Nanobody Substitutions Against a GNAT Acetyltransferase

The target is a GNAT family acetyltransferase from Roseobacteraceae.

Target sequence: MTTETTTKAALRPLMAEDADTVAAIFYDGVLHGTAPHYSEEERQAWAGPRPDPERWRDRIGGAVGLMAEIDGEPVGYMTLVMPGCIDLAFVRPAHAGQGIGGALLEALTGIARAGGASELTADVSLAARPFFERHGFSVVREQTVVRRGVALPNVAMRKPLKDGAPQA

Starting nanobody, numbered sequentially along the chain: QLQLVESGGGLVQAGGSLRLSCTASGSAYVMGWFRQGPGKEREFVASIFIVLGRTYYVDSVKGRFTISRDNAKNTLYLQMNSLKSEDTAVYYCAAATLFGELAIDHWGKGTRVTVSS

In silico complex, binder last:
Amino acid sequence: MTTETTTKAALRPLMAEDADTVAAIFYDGVLHGTAPHYSEEERQAWAGPRPDPERWRDRIGGAVGLMAEIDGEPVGYMTLVMPGCIDLAFVRPAHAGQGIGGALLEALTGIARAGGASELTADVSLAARPFFERHGFSVVREQTVVRRGVALPNVAMRKPLKDGAPQA
Amino acid sequence: QLQLVESGGGLVQAGGSLRLSCTASGSAYVMGWFRQGPGKEREFVASIFIVLGRTYYVDSVKGRFTISRDNAKNTLYLQMNSLKSEDTAVYYCAAATLFGELAIDHWGKGTRVTVSS
Repeated sequence: MTTETTTKAALRPLMAEDADTVAAIFYDGVLHGTAPHYSEEERQAWAGPRPDPERWRDRIGGAVGLMAEIDGEPVGYMTLVMPGCIDLAFVRPAHAGQGIGGALLEALTGIARAGGASELTADVSLAARPFFERHGFSVVREQTVVRRGVALPNVAMRKPLKDGAPQA
Repeated sequence: QLQLVESGGGLVQAGGSLRLSCTASGSAYVMGWFRQGPGKEREFVASIFIVLGRTYYVDSVKGRFTISRDNAKNTLYLQMNSLKSEDTAVYYCAAATLFGELAIDHWGKGTRVTVSS
């Protein structure tokens, strides 16, 4: 049984030209997708006043990443900073629970492994923690990040990777 | 699916050079080289992200090894210069492709490189 049987999303490489879409999905995810876990003050401080297209272009233009699409519509993405740090991981809240995050992570894991990573790491929001735990990440530590003067709790997590071939 | 066939391994004196090739039956998102020395775990050597054009190397081979690709032939190369006995290993070509919602790992059968002192 393959994981493809549980989702209709198609994955493609993330490109710098996706910057506006990436920002929109980020904003949607932070402001609407994290509400049970973060106050409005925390969410506003994390998201910021509005997307800056030029900074988003720079951030994703240098990253290894995947965009997930349903019927040609972008619905989520994940990025790596090599060798294996997941930098961004967002799915539009309207598409949550459809296996899109799992498909993105599984594909990005394969790409990271072939690209030389021996583990994945991520600074994971409280909202995303259960997702990463389900996919085999373990907590390294609980921590805070300060954004625009507001302390935001998150969790540093890791997952060791096996290569695709048996050891001799 | 994607087939990876390595060639170019052999016996070489320390300080010498060798060029490995990996012919792929199709395109990949990332391709790379791994190696497994006697009694050691497999380790990463070098990779190239095809669309991005970026290369990565393990520290022990920087300045001595160069990864490159001929896009028209779907062939990955590893130019190995200034070889040391520590470079003795079976060298594996690896790739990841996108197929629908999956990235699929592919591995060659390996080519042996022996560096004599």

Every structure and effect described here comes from computational prediction rather than measurement.

1. Problem: Binder Leu98 rests against target Arg12, Pro13 and Leu66. How does Leu98→Val alter the interaction? Solution: The predicted interaction is greatly diminished, and the mutant has no reliable placement on the target. Valine is probably too short to reach these strand residues as leucine does.

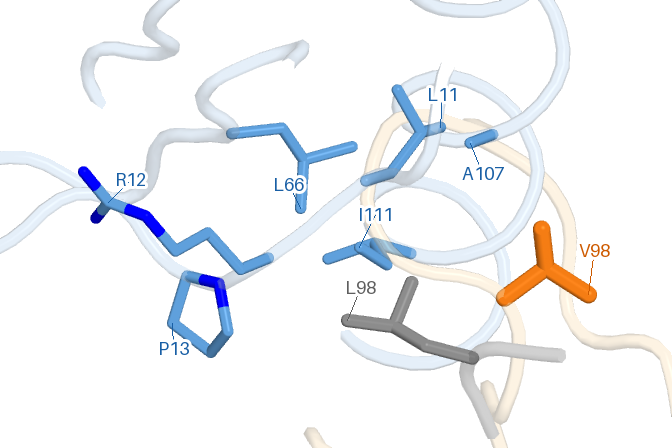
Leu98→Val overlaid on the earlier pose, with the old side chain gray, the new one orange, and target residues including Arg12, Pro13 and Leu66 blue. These views use one predicted model apiece and draw its polar contacts as dashes; the text follows the consensus of the predictions, so the two can differ.

2. Problem: Binder Phe49 contacts target Val64, Met82, Ile111 and Gly115. Does Phe49→Val make the nanobody bind better? Solution: No, it is predicted to bind far worse, and no convincing complex forms. A small side chain likely leaves bare much of the nonpolar patch that the ring covers.

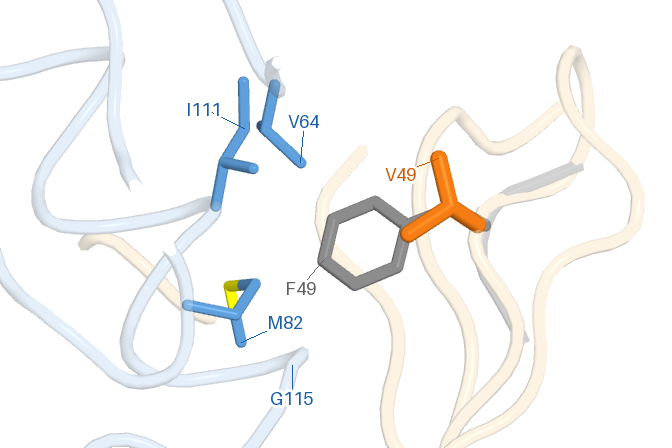
Phe49→Val overlaid on the earlier pose, beside target Val64, Met82, Ile111 and Gly115.

3. Problem: Binder Glu101 only grazes target Thr3 and Leu11. Is Glu101→Asn a favourable change to the starting design? Solution: No, it is computed to be strongly unfavourable here, leaving the binder's position uncertain. The faint contacts of the glutamate do not explain so large a loss.

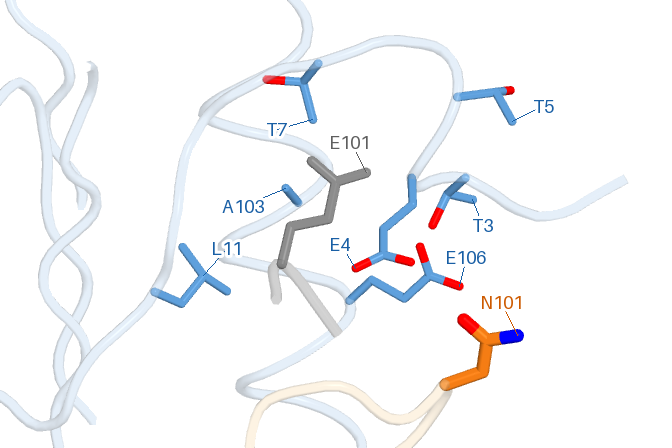
Glu101→Asn overlaid on the earlier pose, near target Thr3, Leu11 and Ala103.

4. Problem: Binder Tyr29 lies against target Pro13, Val64 and Ile111 and hydrogen-bonds to the Gly65 backbone. What is the verdict on Tyr29→Trp? Solution: Unfavourable, with much weaker predicted binding and no dependable pose. Tryptophan is larger and lacks the hydroxyl, so it probably cannot reproduce both the fit and the hydrogen bond.

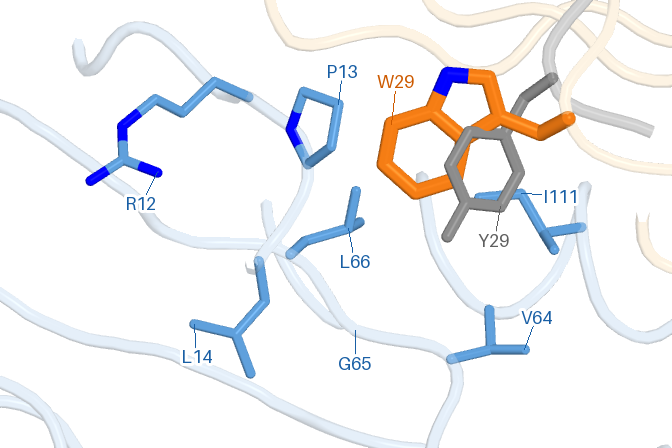
Tyr29→Trp with target Pro13, Val64, Gly65 and Ile111.

5. Problem: Binder Ser47 touches target Gly115 and hydrogen-bonds to its backbone. What is the binding outcome of Ser47→Ala? Solution: A large predicted reduction, with no well-defined complex. Only the hydroxyl is removed, which suggests that its hydrogen bond to the end of the target helix matters.

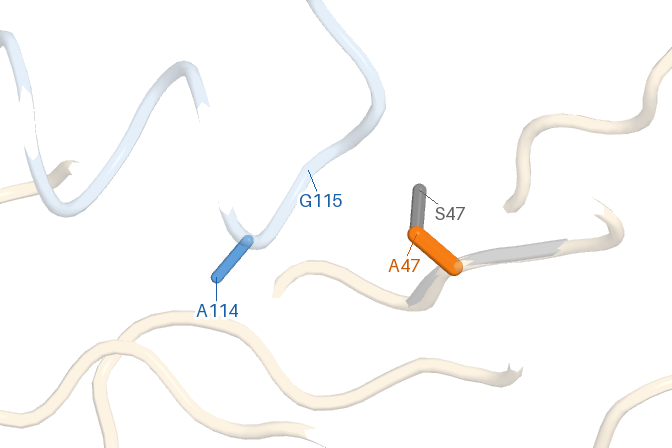
Ser47→Ala overlaid on the earlier pose, beside target Ala114 and Gly115.

6. Problem: Binder Gly32 makes marginal contact with target Ala114. How does Gly32→Phe alter the interaction? Solution: The modelled interaction is sharply diminished, and the binder cannot be placed with confidence. There is probably no room for a ring between this position and the helix.

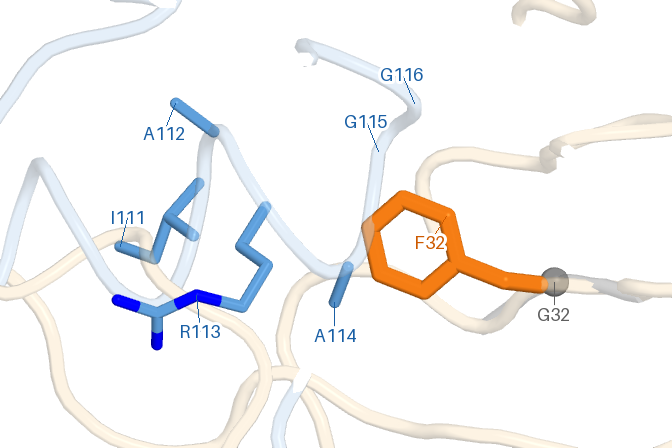
Gly32→Phe overlaid on the earlier pose, along target Ile111 to Gly116.

7. Problem: Binder Ala96 touches target Ile111. Does Ala96→Tyr improve binding? Solution: No, predicted binding stays about the same, so alanine remains. The tyrosine meets target Ala114, and binder Ser47 moves its hydrogen bond from target Gly115 to Ala114. Binder Val30 loses target Ile111, while binder Glu101 gains target Ala103. The exchanges appear to balance.

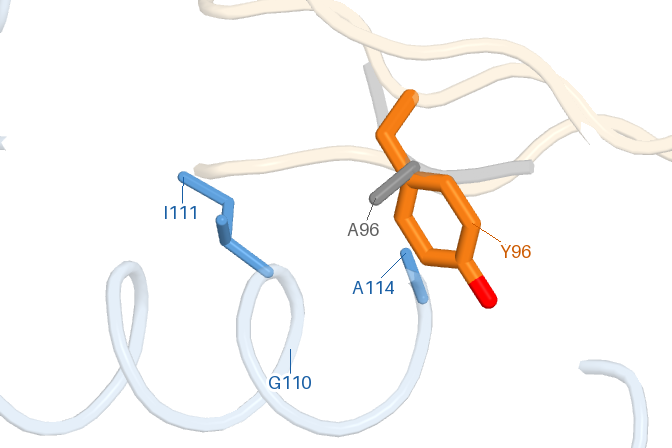
Ala96→Tyr with target Gly110, Ile111 and Ala114.

8. Problem: With binder Ala96 still against target Ile111, is Ala96→Phe favourable? Solution: It is predicted to be neutral and is not kept. Phenylalanine also meets target Ala114 and brings the same shifts as tyrosine, plus a contact from binder Phe44 to that alanine. The position seems to tolerate a ring without profiting from it.

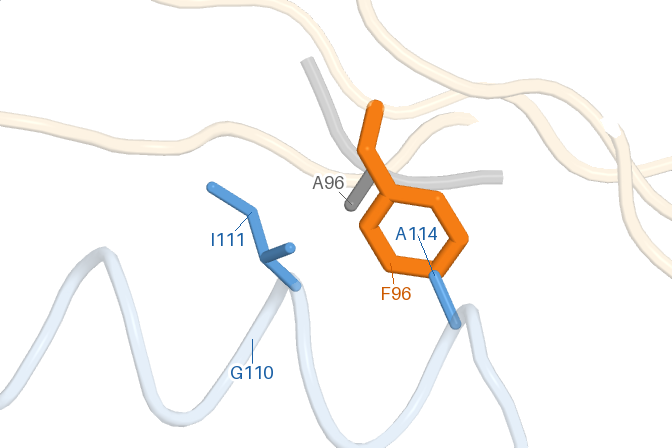
Ala96→Phe with target Gly110, Ile111 and Ala114.

9. Problem: Binder Ser47 hydrogen-bonds to the backbone of target Gly115. What is the verdict on Ser47→Asn? Solution: Unfavourable, with far weaker expected binding and no trustworthy pose. Asparagine can form hydrogen bonds too, so serine's short reach probably matters along with its polarity.

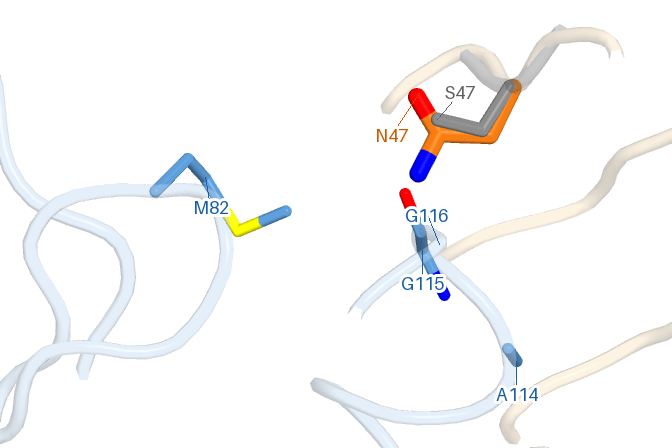
Ser47→Asn overlaid on the earlier pose, near target Met82, Ala114, Gly115 and Gly116.

10. Problem: The starting sequence is still the best design so far, and its Leu52 leans on target Val64. What is the binding outcome of Leu52→Asn? Solution: A predicted improvement, which is carried forward. Asparagine only brushes target Gly62, Ala63 and Val64. Elsewhere, binder Glu101 gains target Ala103, binder Ala103 gains target Gly110, and binder Ala96 loses target Ile111. A polar residue at this edge may let the binder settle better along the helix.

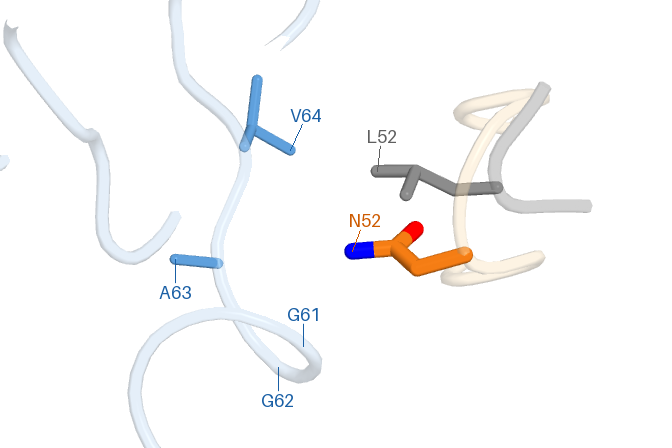
Leu52→Asn with target Gly62, Ala63 and Val64.

11. Problem: Binder Arg54 hydrogen-bonds to the backbone of target Gly62. How does Arg54→Ile alter the interaction? Solution: It leaves the predicted interaction essentially unaltered, and arginine stays. Isoleucine hardly reaches Gly62, but binder Asn52 gains a hydrogen bond to the target Ala63 backbone, which may compensate.

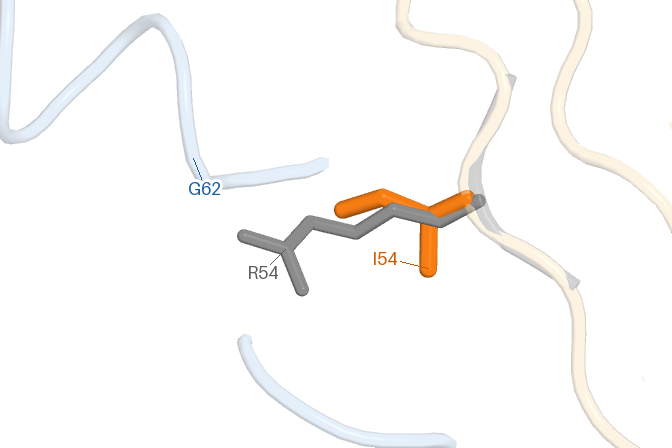
Arg54→Ile beside target Gly62.

12. Problem: Binder Ala94 has no consistent contact with the target. Does Ala94→Leu make the nanobody bind better? Solution: Yes, predicted binding goes up, and Leu94 joins Asn52 in the best design so far. Leucine reaches target Ala114, and binder Ala103 picks up target Ile111. The longer nonpolar side chain likely fills a gap beside the helix.

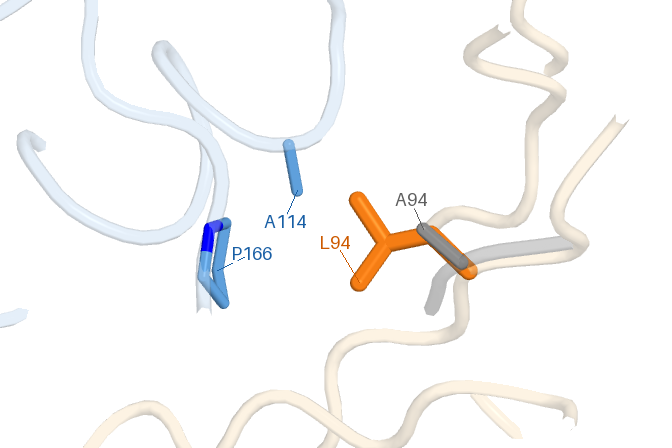
Ala94→Leu with target Ala114 and Pro166.

13. Problem: Binder Val30 sits against target Ile111 and Ala114. Is Val30→Ile a favourable change? Solution: No, it is predicted to be highly unfavourable. Isoleucine keeps only Ala114, while binder Tyr56 loses target Pro83 and binder Ala103 loses target Ile111. Even one added carbon may disturb a close fit against the helix.

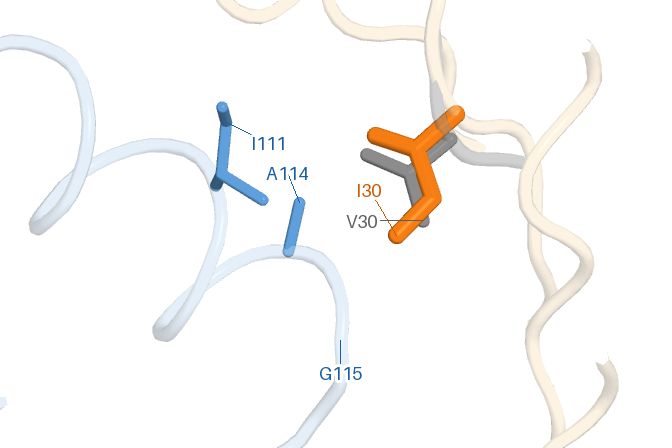
Val30→Ile with target Ile111, Ala114 and Gly115.

14. Problem: Binder Ser47 retains its hydrogen bond to target Gly115. What is the verdict on Ser47→Leu? Solution: Unfavourable, with much weaker modelled binding. Leucine touches target Ala114 but makes no hydrogen bond. Despite some new contacts elsewhere, binder Tyr29 loses target Pro13, Val64 and its bond to Gly65, suggesting that the extra bulk displaces the binder.

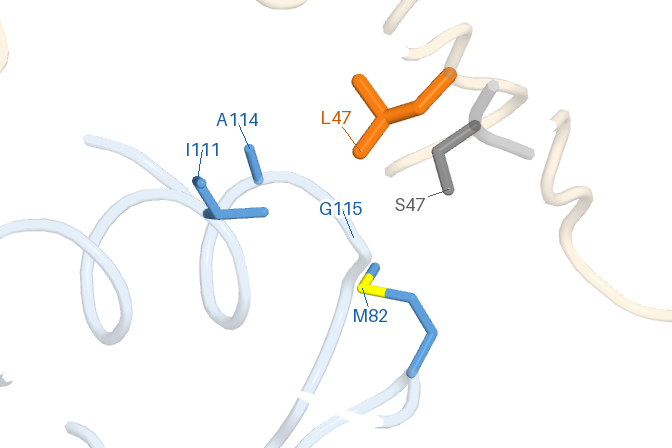
Ser47→Leu with target Met82, Ile111, Ala114 and Gly115.

15. Problem: Binder Val30 contacts target Ile111 and Ala114. What is the binding outcome of Val30→Tyr? Solution: A large predicted reduction. Tyrosine keeps both contacts and hydrogen-bonds to the target Gly115 backbone, but binder Ser47 loses its own bond there. Binder Tyr29 loses target Val64 and Gly65, and binder Glu41 nears the similarly charged target Asp163. Accommodating the ring apparently costs more than it gains.

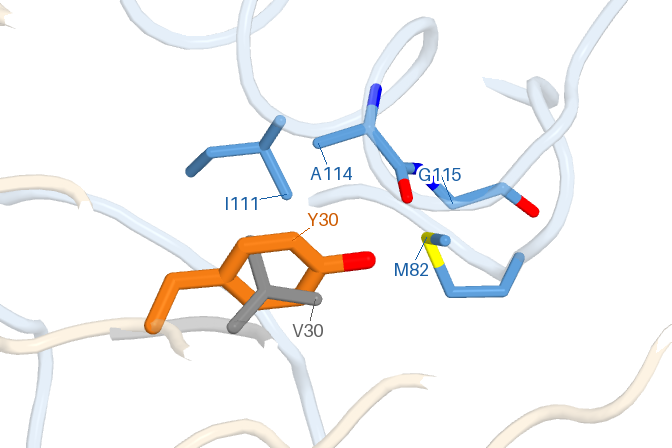
Val30→Tyr with target Met82, Ile111, Ala114 and Gly115.

16. Problem: With Asn52 and Leu94 in place, binder Glu101 hydrogen-bonds to the target Ala9 backbone and touches target Ala103. How does Glu101→Asn alter the interaction now? Solution: The predicted interaction is enhanced, and the substitution is kept. Asparagine bonds to the backbones of target Ala9 and Leu11 and rests against Leu11. Its amide both donates and accepts hydrogen bonds, which likely suits this stretch of backbone. The contrast with mutant 3 suggests that the benefit depends on one or both earlier substitutions.

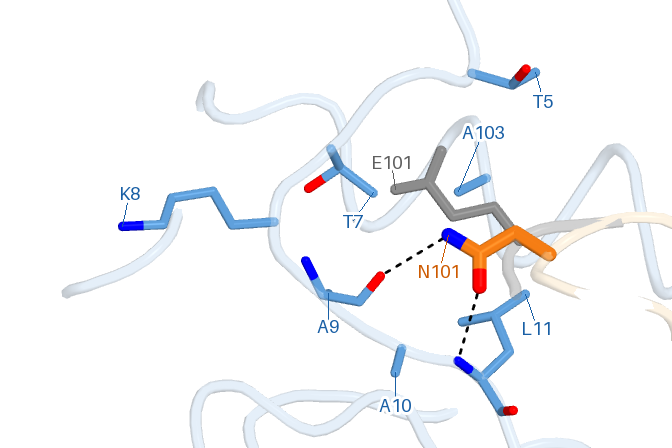
Glu101→Asn with target Ala9, Ala10, Leu11 and Ala103.

17. Problem: Binder Val30 now contacts only target Ala114. Does Val30→Leu improve binding? Solution: No, the mutant is expected to bind far worse, so valine stays. Leucine keeps Ala114, but binder Phe49 loses target Gly115 and binder Leu98 loses target Leu66. Binder Val51 and Asn52 gain contacts with target Met15 and Ala63, respectively, yet added bulk again seems to unsettle more important packing.

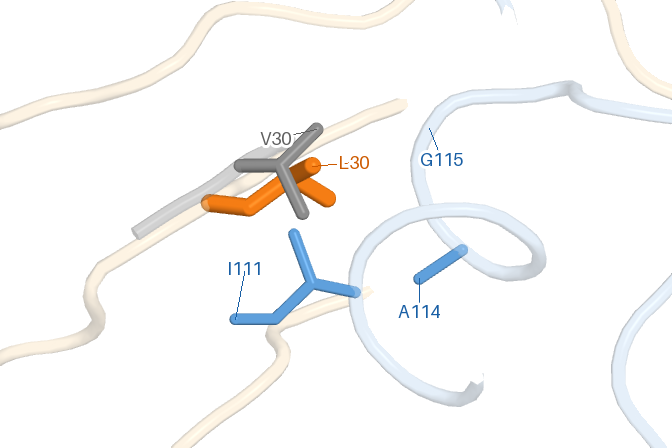
Val30→Leu with target Ile111, Ala114 and Gly115.

The best design overall is mutant 16, which carries Leu52→Asn + Ala94→Leu + Glu101→Asn. Its predicted binding is far better than that of the starting design, and its interface is modelled with confidence.

Final sequence: QLQLVESGGGLVQAGGSLRLSCTASGSAYVMGWFRQGPGKEREFVASIFIVNGRTYYVDSVKGRFTISRDNAKNTLYLQMNSLKSEDTAVYYCLAATLFGNLAIDHWGKGTRVTVSS

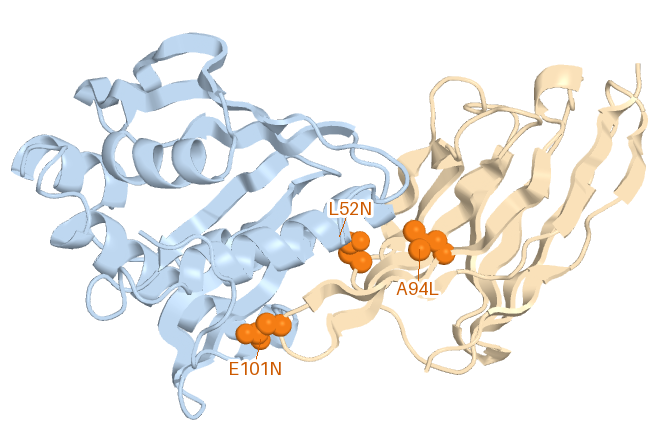
The final complex, with the target pale blue, the binder pale orange, and the side chains that differ from the start as orange spheres.

Against this target, the predictions favour a binder that covers the nonpolar strand surface and hydrogen-bonds to nearby backbone. Binder Tyr29 does both, spanning target Pro13, Val64, Leu66 and Ile111 and bonding to Gly65. It is supported by an aromatic ring at binder position 49, over target Val64 and Gly115, and by leucine at 98, over target Arg12, Pro13 and Leu66. Around the helix end at target Ala114 and Gly115, size appears decisive: the preferred binder residues are valine at 30, glycine at 32, serine at 47 and the longer leucine at 94. Asparagine is favoured at binder position 52, and at 101 once Asn52 and Leu94 are present.

The predictions argue against shrinking binder Phe49 or Leu98, enlarging Tyr29, Val30 or Gly32, or giving up the small hydroxyl side chain of Ser47. A ring at 96 or isoleucine at 54 is tolerated but brings no predicted gain.